The nanobody in this report covers a compact patch on phosphoribosylamine-glycine ligase from Bacillota, an enzyme of purine biosynthesis. Greasy side chains form the middle of the patch, and acidic ones are scattered around them. Everything said here about structure or binding comes from a structure prediction model; no assay has tested any of it. Residues are numbered sequentially along each chain as shown, not by an antibody scheme.

Target sequence: MKVLVIGGGGREHIIVKKLKESKRVSNIYAAPGNGGIANDATCVAIKDDAIDELVDFALKHQIDWTIVGPEVPLTKE

Starting binder sequence: EVQLVESGGGLVQPGGSLRLSCAASGRTSSILSMGWYRQAPGKGRELVAGIYSNGIIPGYADSVKGRFTISRDNAKNTLYLQMNSLRPEDTAVYYCAFGLTVSPRFSERMFDYWGQGTLVTVSS

Backbone model:
């Protein structure tokens, strides 16, 4: 399962680390991510508010699941 | 948080047309996918049409192809469903749904926000 995490902050890094624990996740992308996230995911140069580019990337790369980091409530962790 | 309110349902004769609207309010800037579902009496809820926030339409249910058109107005945060050549089997409660996910599988679980539904009755 390929996952795209949208955002570049600490919350997004926590999400990426949690995804790395899953046996079902094969690839983790972050848009835009940051230097720390790059250790755990493939960072893509797309801003987190560039909705058209984010959707285009997800469709082109057959992303199975997209997570918008700023919209993820803590209770879902 | 996003609230969705459907409108435009009603009673219509076979062959008629209706345009459903789904007004979204709240924090809509992160919405990536939108869709219309319907649930006929005694049946499960089924996908009618979907659209991504970039305007790409992945598809329509086979039963509505050529008759229904999904569209949206980003400036008004409104999703539409134009329903033409209506048939009695189109009778259902219609729901709009907004999601924070892009997926090639357009399943109900990808949608995070749902409206309360608007009833469409097509009677001969």
């Amino acid at each position: 399962m390929k996952v795209l995490v949208i955002g570049g902050g600490g919350r997004e890094h926590i999400i990426v680390k949690k995804l790395k624990e899953s046996k079902r996740v094969s690839n983790i992308y972050a848009a835009p991510g940051n230097g720390g996230i790059a250790n755990d995911a493939t960072c893509v140069a797309i801003k987190d508010d560039a909705i058209d580019e984010l959707v285009d990337f997800a469709l082109k790369h057959q992303i199975d699941w997209t997570i918008v980091g700023p919209e993820v409530p803590l209770t879902k962790e | 948080e996003v609230q969705l309110v459907e409108s435009g349902g009603g009673l219509v004769q076979p062959g008629g047309s209706l345009r459903l609207s789904c007004a979204a309010s709240g924090r809509t800037s992160s919405i990536l996918s939108m869709g219309w579902y319907r649930q006929a009496p005694g049946k499960g809820r089924e996908l009618v049409a979907g659209i991504y926030s970039n305007g790409i339409i992945p598809g329509y249910a086979d039963s509505v192809k050529g008759r229904f058109t999904i569209s949206r107005d980003n400036a008004k945060n409104t999703l539409y469903l134009q329903m033409n050549s209506l048939r009695p089997e189109d009778t259902a409660v219609y729901y709009c749904a907004f999601g924070l996910t892009v997926s090639p599988r357009f399943s109900e679980r990808m949608f995070d926000y749902w409206g309360q539904g608007t009833l469409v009755t097509v009677s001969s």

In the starting model, three binder loops share the work. In CDR1, R27 forms a salt bridge with target E71, S30 hydrogen-bonds to the same residue, and L32 rests against target I51, V55 and T66. In CDR2, Y52 covers target V55 and L59, while N54 contacts D52 and V55 and hydrogen-bonds to D56. In CDR3, L100 lies on target E71, T101 on W65, and V102 on V55, A58 and L59. Each candidate below is compared with the parent sequence, meaning the best design up to that point.

The first candidate carries S30Y/I56T/L100R. In the starting binder, S30 and L100 both meet target E71, and I56 makes only marginal contact with D56 and L59. The predicted change in binding is an increase, and this triple variant becomes the parent sequence. Y30 now reaches target D48, I51, V68, P70 and E71 and hydrogen-bonds to the backbone of D48; T56 sits on L59, and R100 lies along E71. The broad contact of the tyrosine ring probably helps, though the three changes are not separated here.

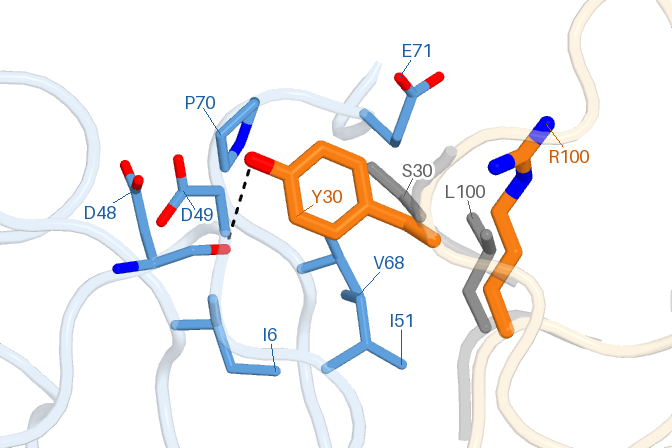
Close-up of S30Y and L100R near target residues D48, I51, V68, P70 and E71, with the old side chains in gray, the new ones in orange and the target in blue. These views use one predicted model apiece and draw its polar contacts as dashes; some don't hold up in repeat predictions, and the text doesn't count them.

The next candidate combines Y30N/N54V/R109W. Y30 holds the CDR1 contacts just described, N54 touches target D52 and V55 and hydrogen-bonds to D56, and R109 only grazes W65. Introduced together, these changes are predicted to be a severe setback for binding, and the parent sequence stays as it was. The model cannot place any of the three new side chains with confidence. Asparagine lacks the tyrosine's ring, and valine cannot hydrogen-bond through its side chain as N54 does, but the separate costs are unknown.

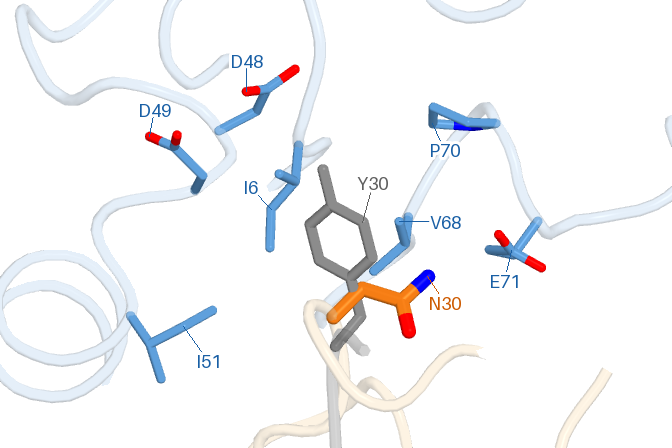
Close-up of Y30N beside target residues D48, I51, V68, P70 and E71.

T101Y changes a CDR3 residue whose side chain rests on target W65. As far as binding the target goes, the change is predicted to be detrimental, so it is not carried forward. Y101 keeps W65 and adds T66, which V102 also touches now. Elsewhere, R27 loses its salt bridge with target E71, and Y30 loses its packing against D48 and P70. The bulkier side chain may gain local contact at the expense of CDR1.

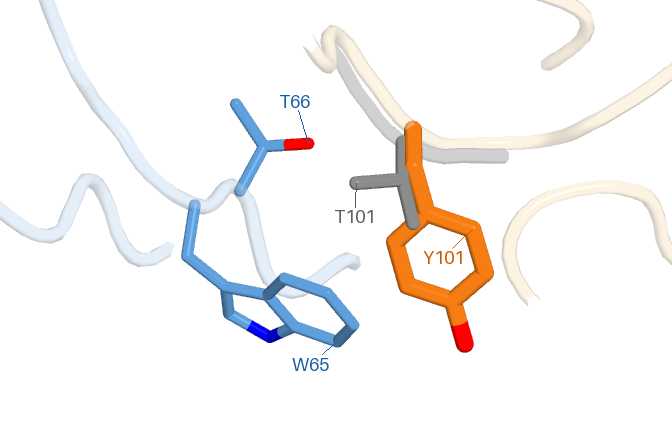
Close-up of T101Y beside target residues W65 and T66.

S107T is a small change in CDR3 at a position with no lasting contact to the target. Introduced into the binder, it gives a predicted affinity that is essentially conserved, and the parent sequence is retained. T107 does not reach the target either, although T101 picks up contact with target T66. One extra methyl group away from the interface would be expected to matter little.

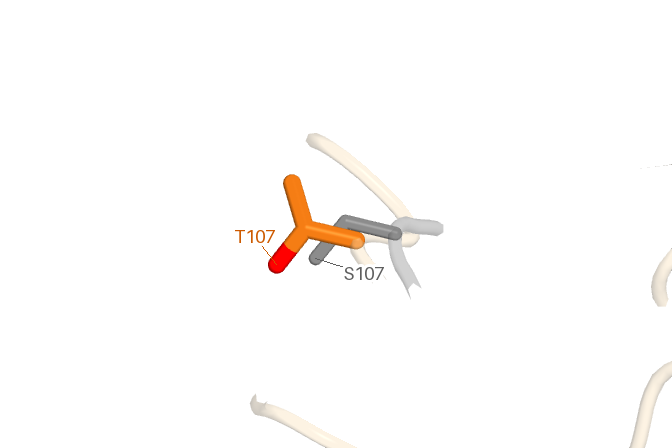
Close-up of S107T, with no target residue near enough to be drawn.

T101I returns to the CDR3 residue that rests on target W65, this time with a branched, greasy side chain. The variant's affinity is estimated to be close to that of the parent sequence, which remains in place. I101 still sits on W65, while Y30 loses both its hydrogen bond to the D48 backbone and its packing on D48. Isoleucine is less bulky than the tyrosine tried here earlier, which may be why this position accepts it.

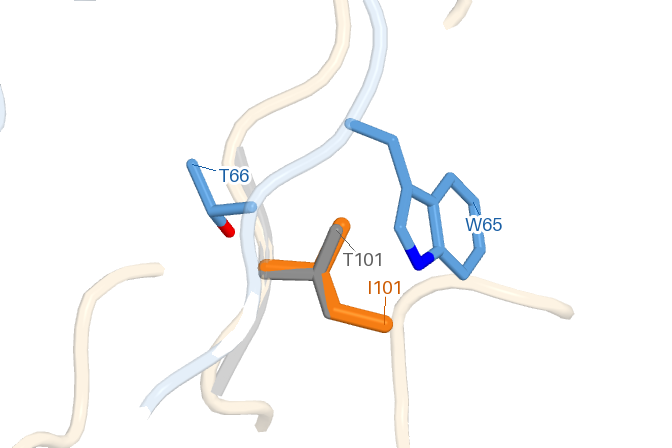
Close-up of T101I beside target residues W65 and T66.

L32W enlarges a CDR1 side chain that lies against target I51, V55 and T66. The predicted change in binding is a decrease, and the change is dropped. The model gives no reliable position for W32. Tryptophan is greasy enough for these neighbors but much larger than leucine, so a lack of room is a plausible cause.

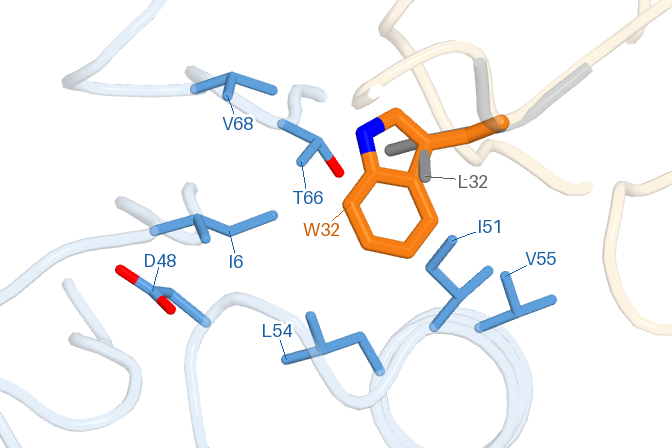
Close-up of L32W among target residues I51, V55, T66 and V68.

Y30F removes only the hydroxyl group from the CDR1 tyrosine, which packs on target D48, I51, V68, P70 and E71 and hydrogen-bonds to the D48 backbone. Introduced into this binder, it is predicted to be a neutral change, and the parent sequence is kept. F30 loses the hydrogen bond and settles on target I6, D48 and V68. An aromatic ring therefore appears to matter more here than the hydroxyl group.

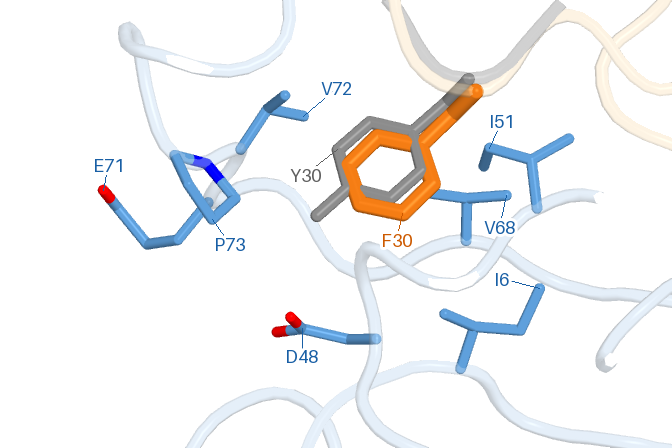
Close-up of Y30F beside target residues I6, D48, I51, V68 and E71.

Y52L/S53I/P104E spans two loops. Y52 covers target V55 and L59, S53 is only loosely near I51, D52 and V55, and P104 rests on D64. As far as binding goes, the combination is predicted to be detrimental, and none of it is carried forward. L52 keeps L59 but not V55, I53 gains I51, and E104 moves onto L59. L32 also loses V55, T101 exchanges W65 for T66, and S103 loses its hydrogen bond to the D64 backbone. The losses seem to outweigh the gains, but they cannot be assigned to any one change.

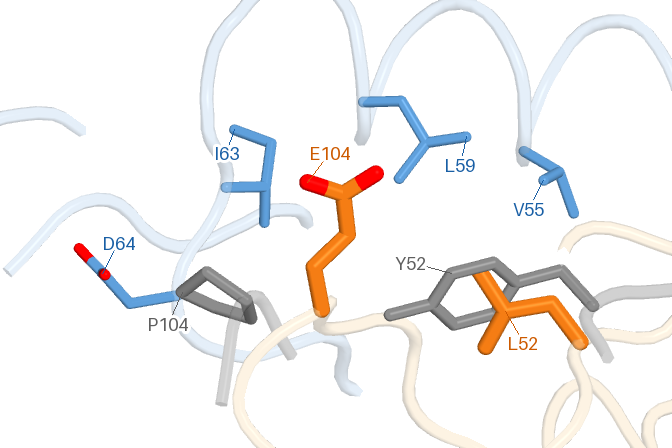
Close-up of Y52L and P104E near target residues V55, L59, I63 and D64.

Y30L/I31F/N54K alters CDR1 and CDR2 together. Y30 and N54 make the contacts already described, and I31 just brushes target I51. Introduced into the binder, the three changes give a predicted affinity that is badly compromised, and the parent sequence stands. None of the new side chains has a dependable modelled position. Leucine is greasy but has no ring, which may be part of the problem; lysine's positive charge near target D52 and D56 evidently does not rescue the set.

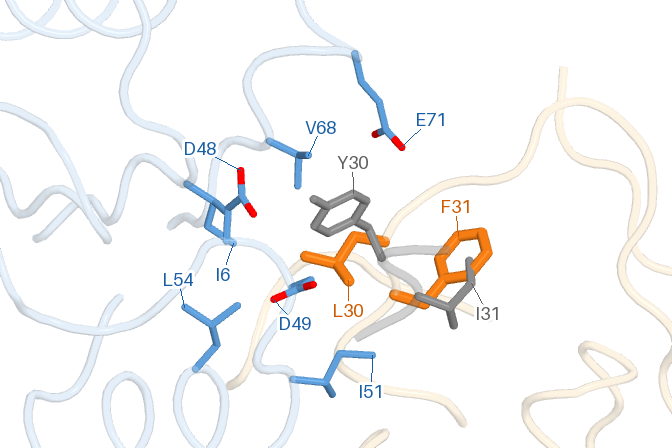
Close-up of Y30L and I31F near target residues D48, I51, V68 and E71.

S103P replaces a CDR3 serine that hydrogen-bonds to the backbone of target D64. The variant's affinity is estimated to be higher than that of the parent sequence, so S103P is adopted and the parent sequence now includes it. P103 has no lasting contact with the target, and T101 no longer rests on W65. The contacts therefore do not account for the gain; proline's restricted backbone may steady the loop, but the model does not show this directly.

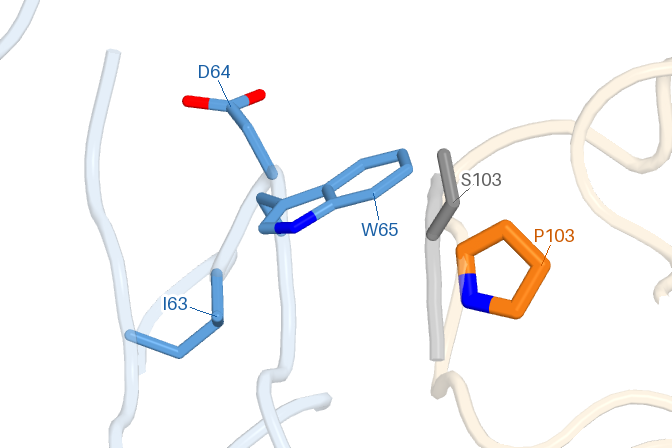
Close-up of S103P near target residues I63, D64 and W65.

R27V/Y30G/R100K changes three residues that all meet target E71: R27 by a salt bridge, R100 by packing, and Y30 as part of its wider footprint. Once these changes are adopted, the binder is predicted to hold the target far more loosely, and the parent sequence is unchanged. V27 makes no lasting contact, G30 merely skims I51, and K100 is only marginally close to V68 and E71; T101 gains T66. Losing a positive charge and an aromatic ring together is a likely cause, with the shares unresolved.

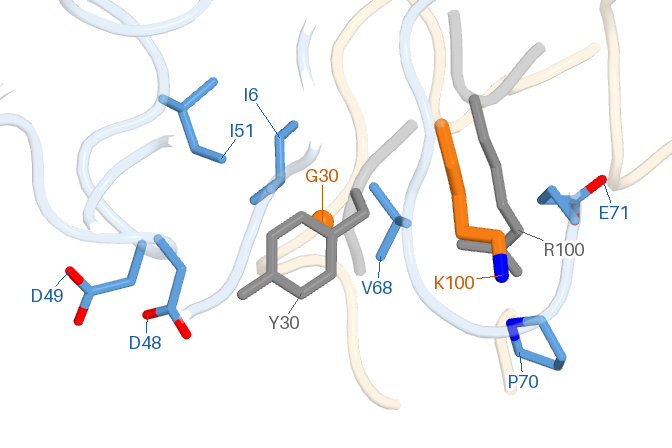
Close-up of Y30G and R100K near target residues D48, I51, V68, P70 and E71.

Y30R puts a positive charge where the tyrosine packs on target D48, I51, V68, P70 and E71. The predicted change in binding is a decrease, and the tyrosine stays. R30 forms a salt bridge with target D48, and R100 forms one with E71, but R27 loses its own with E71; T101 also gains T66. The added charge pairing probably does not repay the loss of the ring's broad contact.

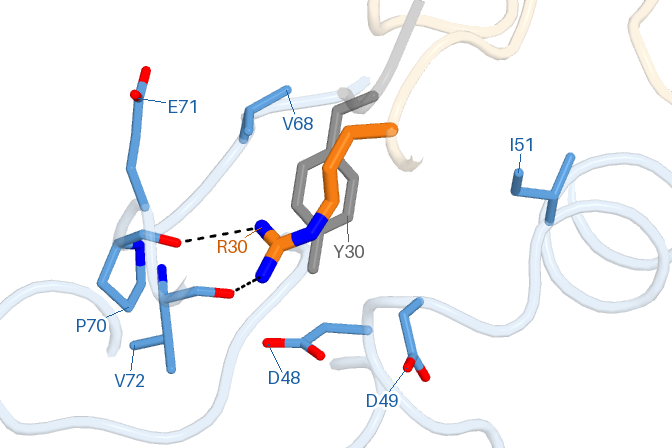
Close-up of Y30R near target residues D48, I51, V68, P70 and E71.

Y30S tests the same position alone, replacing the tyrosine and its whole set of contacts with the serine found in the starting binder. Introduced here, it is predicted to be a major setback for binding, and it is not kept. S30 has no lasting contact with the target, and R27 loses its salt bridge with E71. Serine is probably too small to cover the surface that the ring covers.

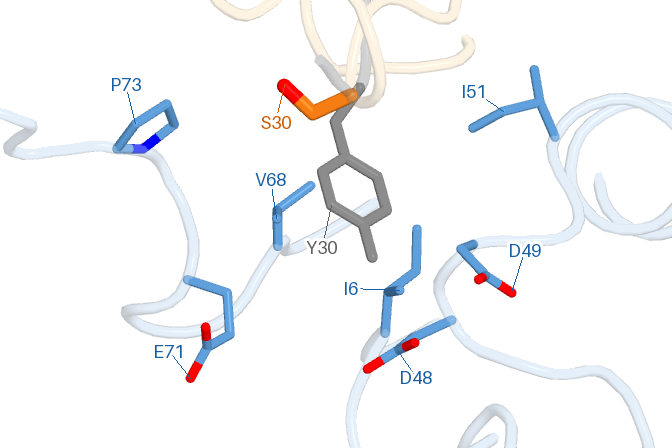
Close-up of Y30S near target residues D48, I51, V68 and E71.

L32V trims the CDR1 leucine, which in the current parent sequence packs on target I51 and V55. As far as binding the target goes, the change is predicted to be strongly detrimental, and L32 is retained. The model finds no trustworthy position for V32. Valine is greasy but shorter, so it may fill this spot poorly, just as tryptophan may overfill it.

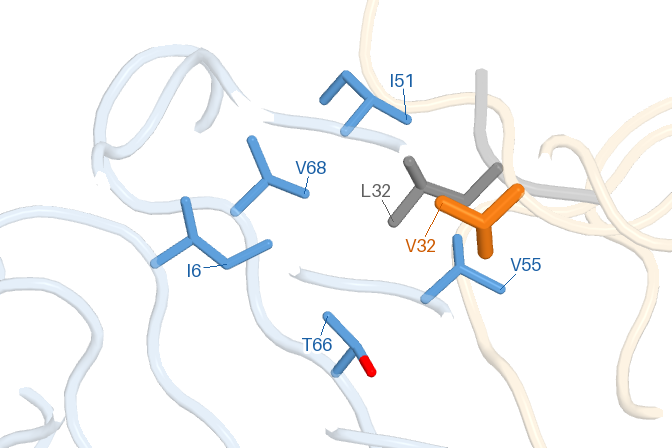
Close-up of L32V near target residues I51, V55, T66 and V68.

Y30G/N54D/T56H removes the CDR1 ring and changes two CDR2 residues: N54, which contacts target D52 and V55 and hydrogen-bonds to D56, and T56, which rests on L59. Introduced into the binder, the set gives a predicted affinity that is severely compromised, and the parent sequence remains. All three new side chains lack a confident placement. Glycine offers no side chain to replace the ring, and D54 would bring negative charge toward acidic D52 and D56, though neither effect is isolated.

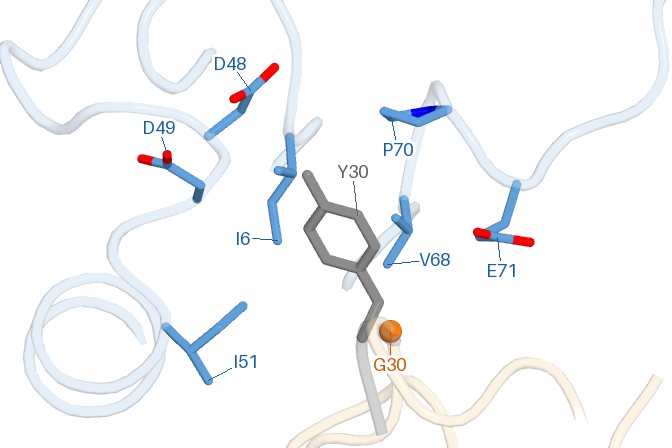
Close-up of Y30G laid onto the earlier design's pose, near target residues D48, I51, V68, P70 and E71.

L32I/Y52D/V102K alters the greasy center of the interface. L32 packs on target I51 and V55, Y52 on V55 and L59, and V102 on V55, A58 and L59. The variant's affinity is estimated to be far lower than that of the parent sequence, which is left unchanged. None of the replacements can be positioned reliably. Two charged side chains facing a greasy surface are a likely problem, but the three contributions cannot be separated.

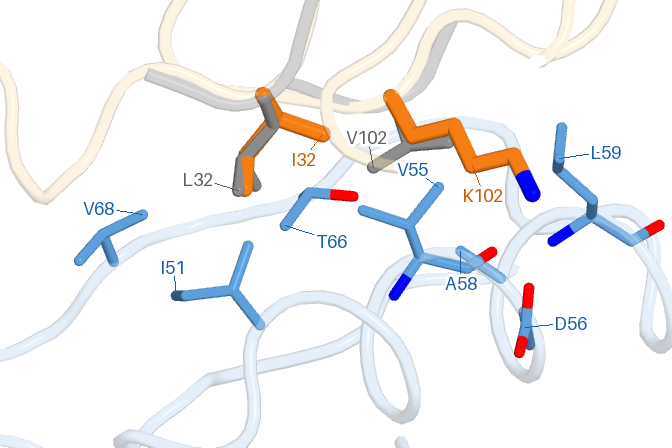
Close-up of V102K and L32I laid onto the earlier design's pose, near target residues I51, V55, A58 and L59.

S29F/S107T pairs a new CDR1 change with the CDR3 change examined earlier. Neither S29 nor S107 has a lasting contact with the target. Once the pair is adopted, the binder is predicted to hold the target more tightly, and both changes enter the parent sequence. F29 now packs on target D49 and I51, while T107 still touches nothing. Since S107T alone was neutral in an earlier parent sequence, the added aromatic contact of F29 is the likelier source of the gain.

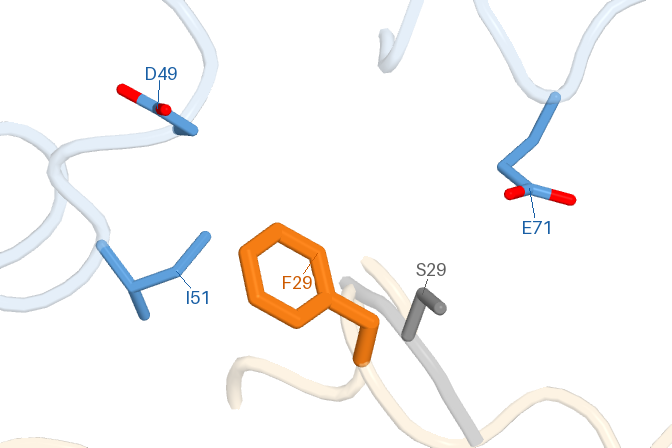
Close-up of S29F near target residues D49, I51 and E71.

This design is the overall best, and its predicted binding is far better than that of the starting binder. It differs from the start by S29F, S30Y, I56T, L100R, S103P and S107T. The model's confidence in its interface is moderate.

Final binder sequence: EVQLVESGGGLVQPGGSLRLSCAASGRTFYILSMGWYRQAPGKGRELVAGIYSNGTIPGYADSVKGRFTISRDNAKNTLYLQMNSLRPEDTAVYYCAFGRTVPPRFTERMFDYWGQGTLVTVSS

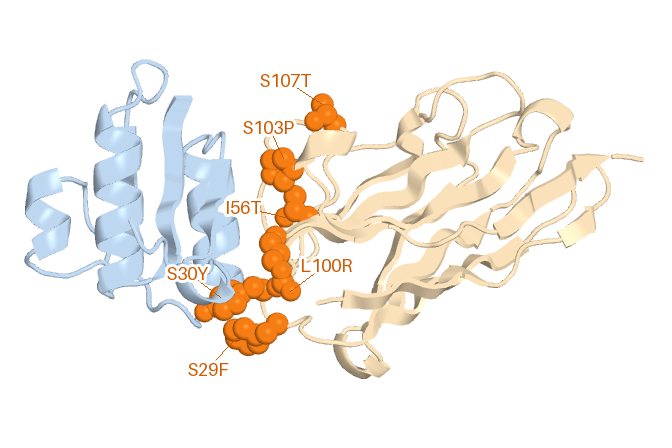
The whole final complex, with the target in pale blue, the binder in pale orange and the side chains that differ from the start shown as orange spheres.

The predictions favor a binder that sets an aromatic ring at position 30 against target D48, I51 and V68. Tyrosine and phenylalanine perform alike there, while serine and arginine fail as single changes; asparagine, leucine and glycine appear only in losing combinations. A phenylalanine at 29 probably extends this contact to target D49 and I51. Position 32 favors leucine: tryptophan and valine each do worse alone, so both larger and smaller side chains look risky against I51 and V55.

Around target V55, A58 and L59, the evidence favors keeping Y52 and V102 and avoiding charge, although their replacements were only tried in groups. N54 suits the acidic pair D52 and D56, and no combination that replaces it succeeds, but its own share is unproven. Positive charge at 27 and 100 suits target E71, again without a test of either position alone. In CDR3, position 101 tolerates threonine or isoleucine better than tyrosine, and proline at 103 is favored for reasons the contacts do not reveal.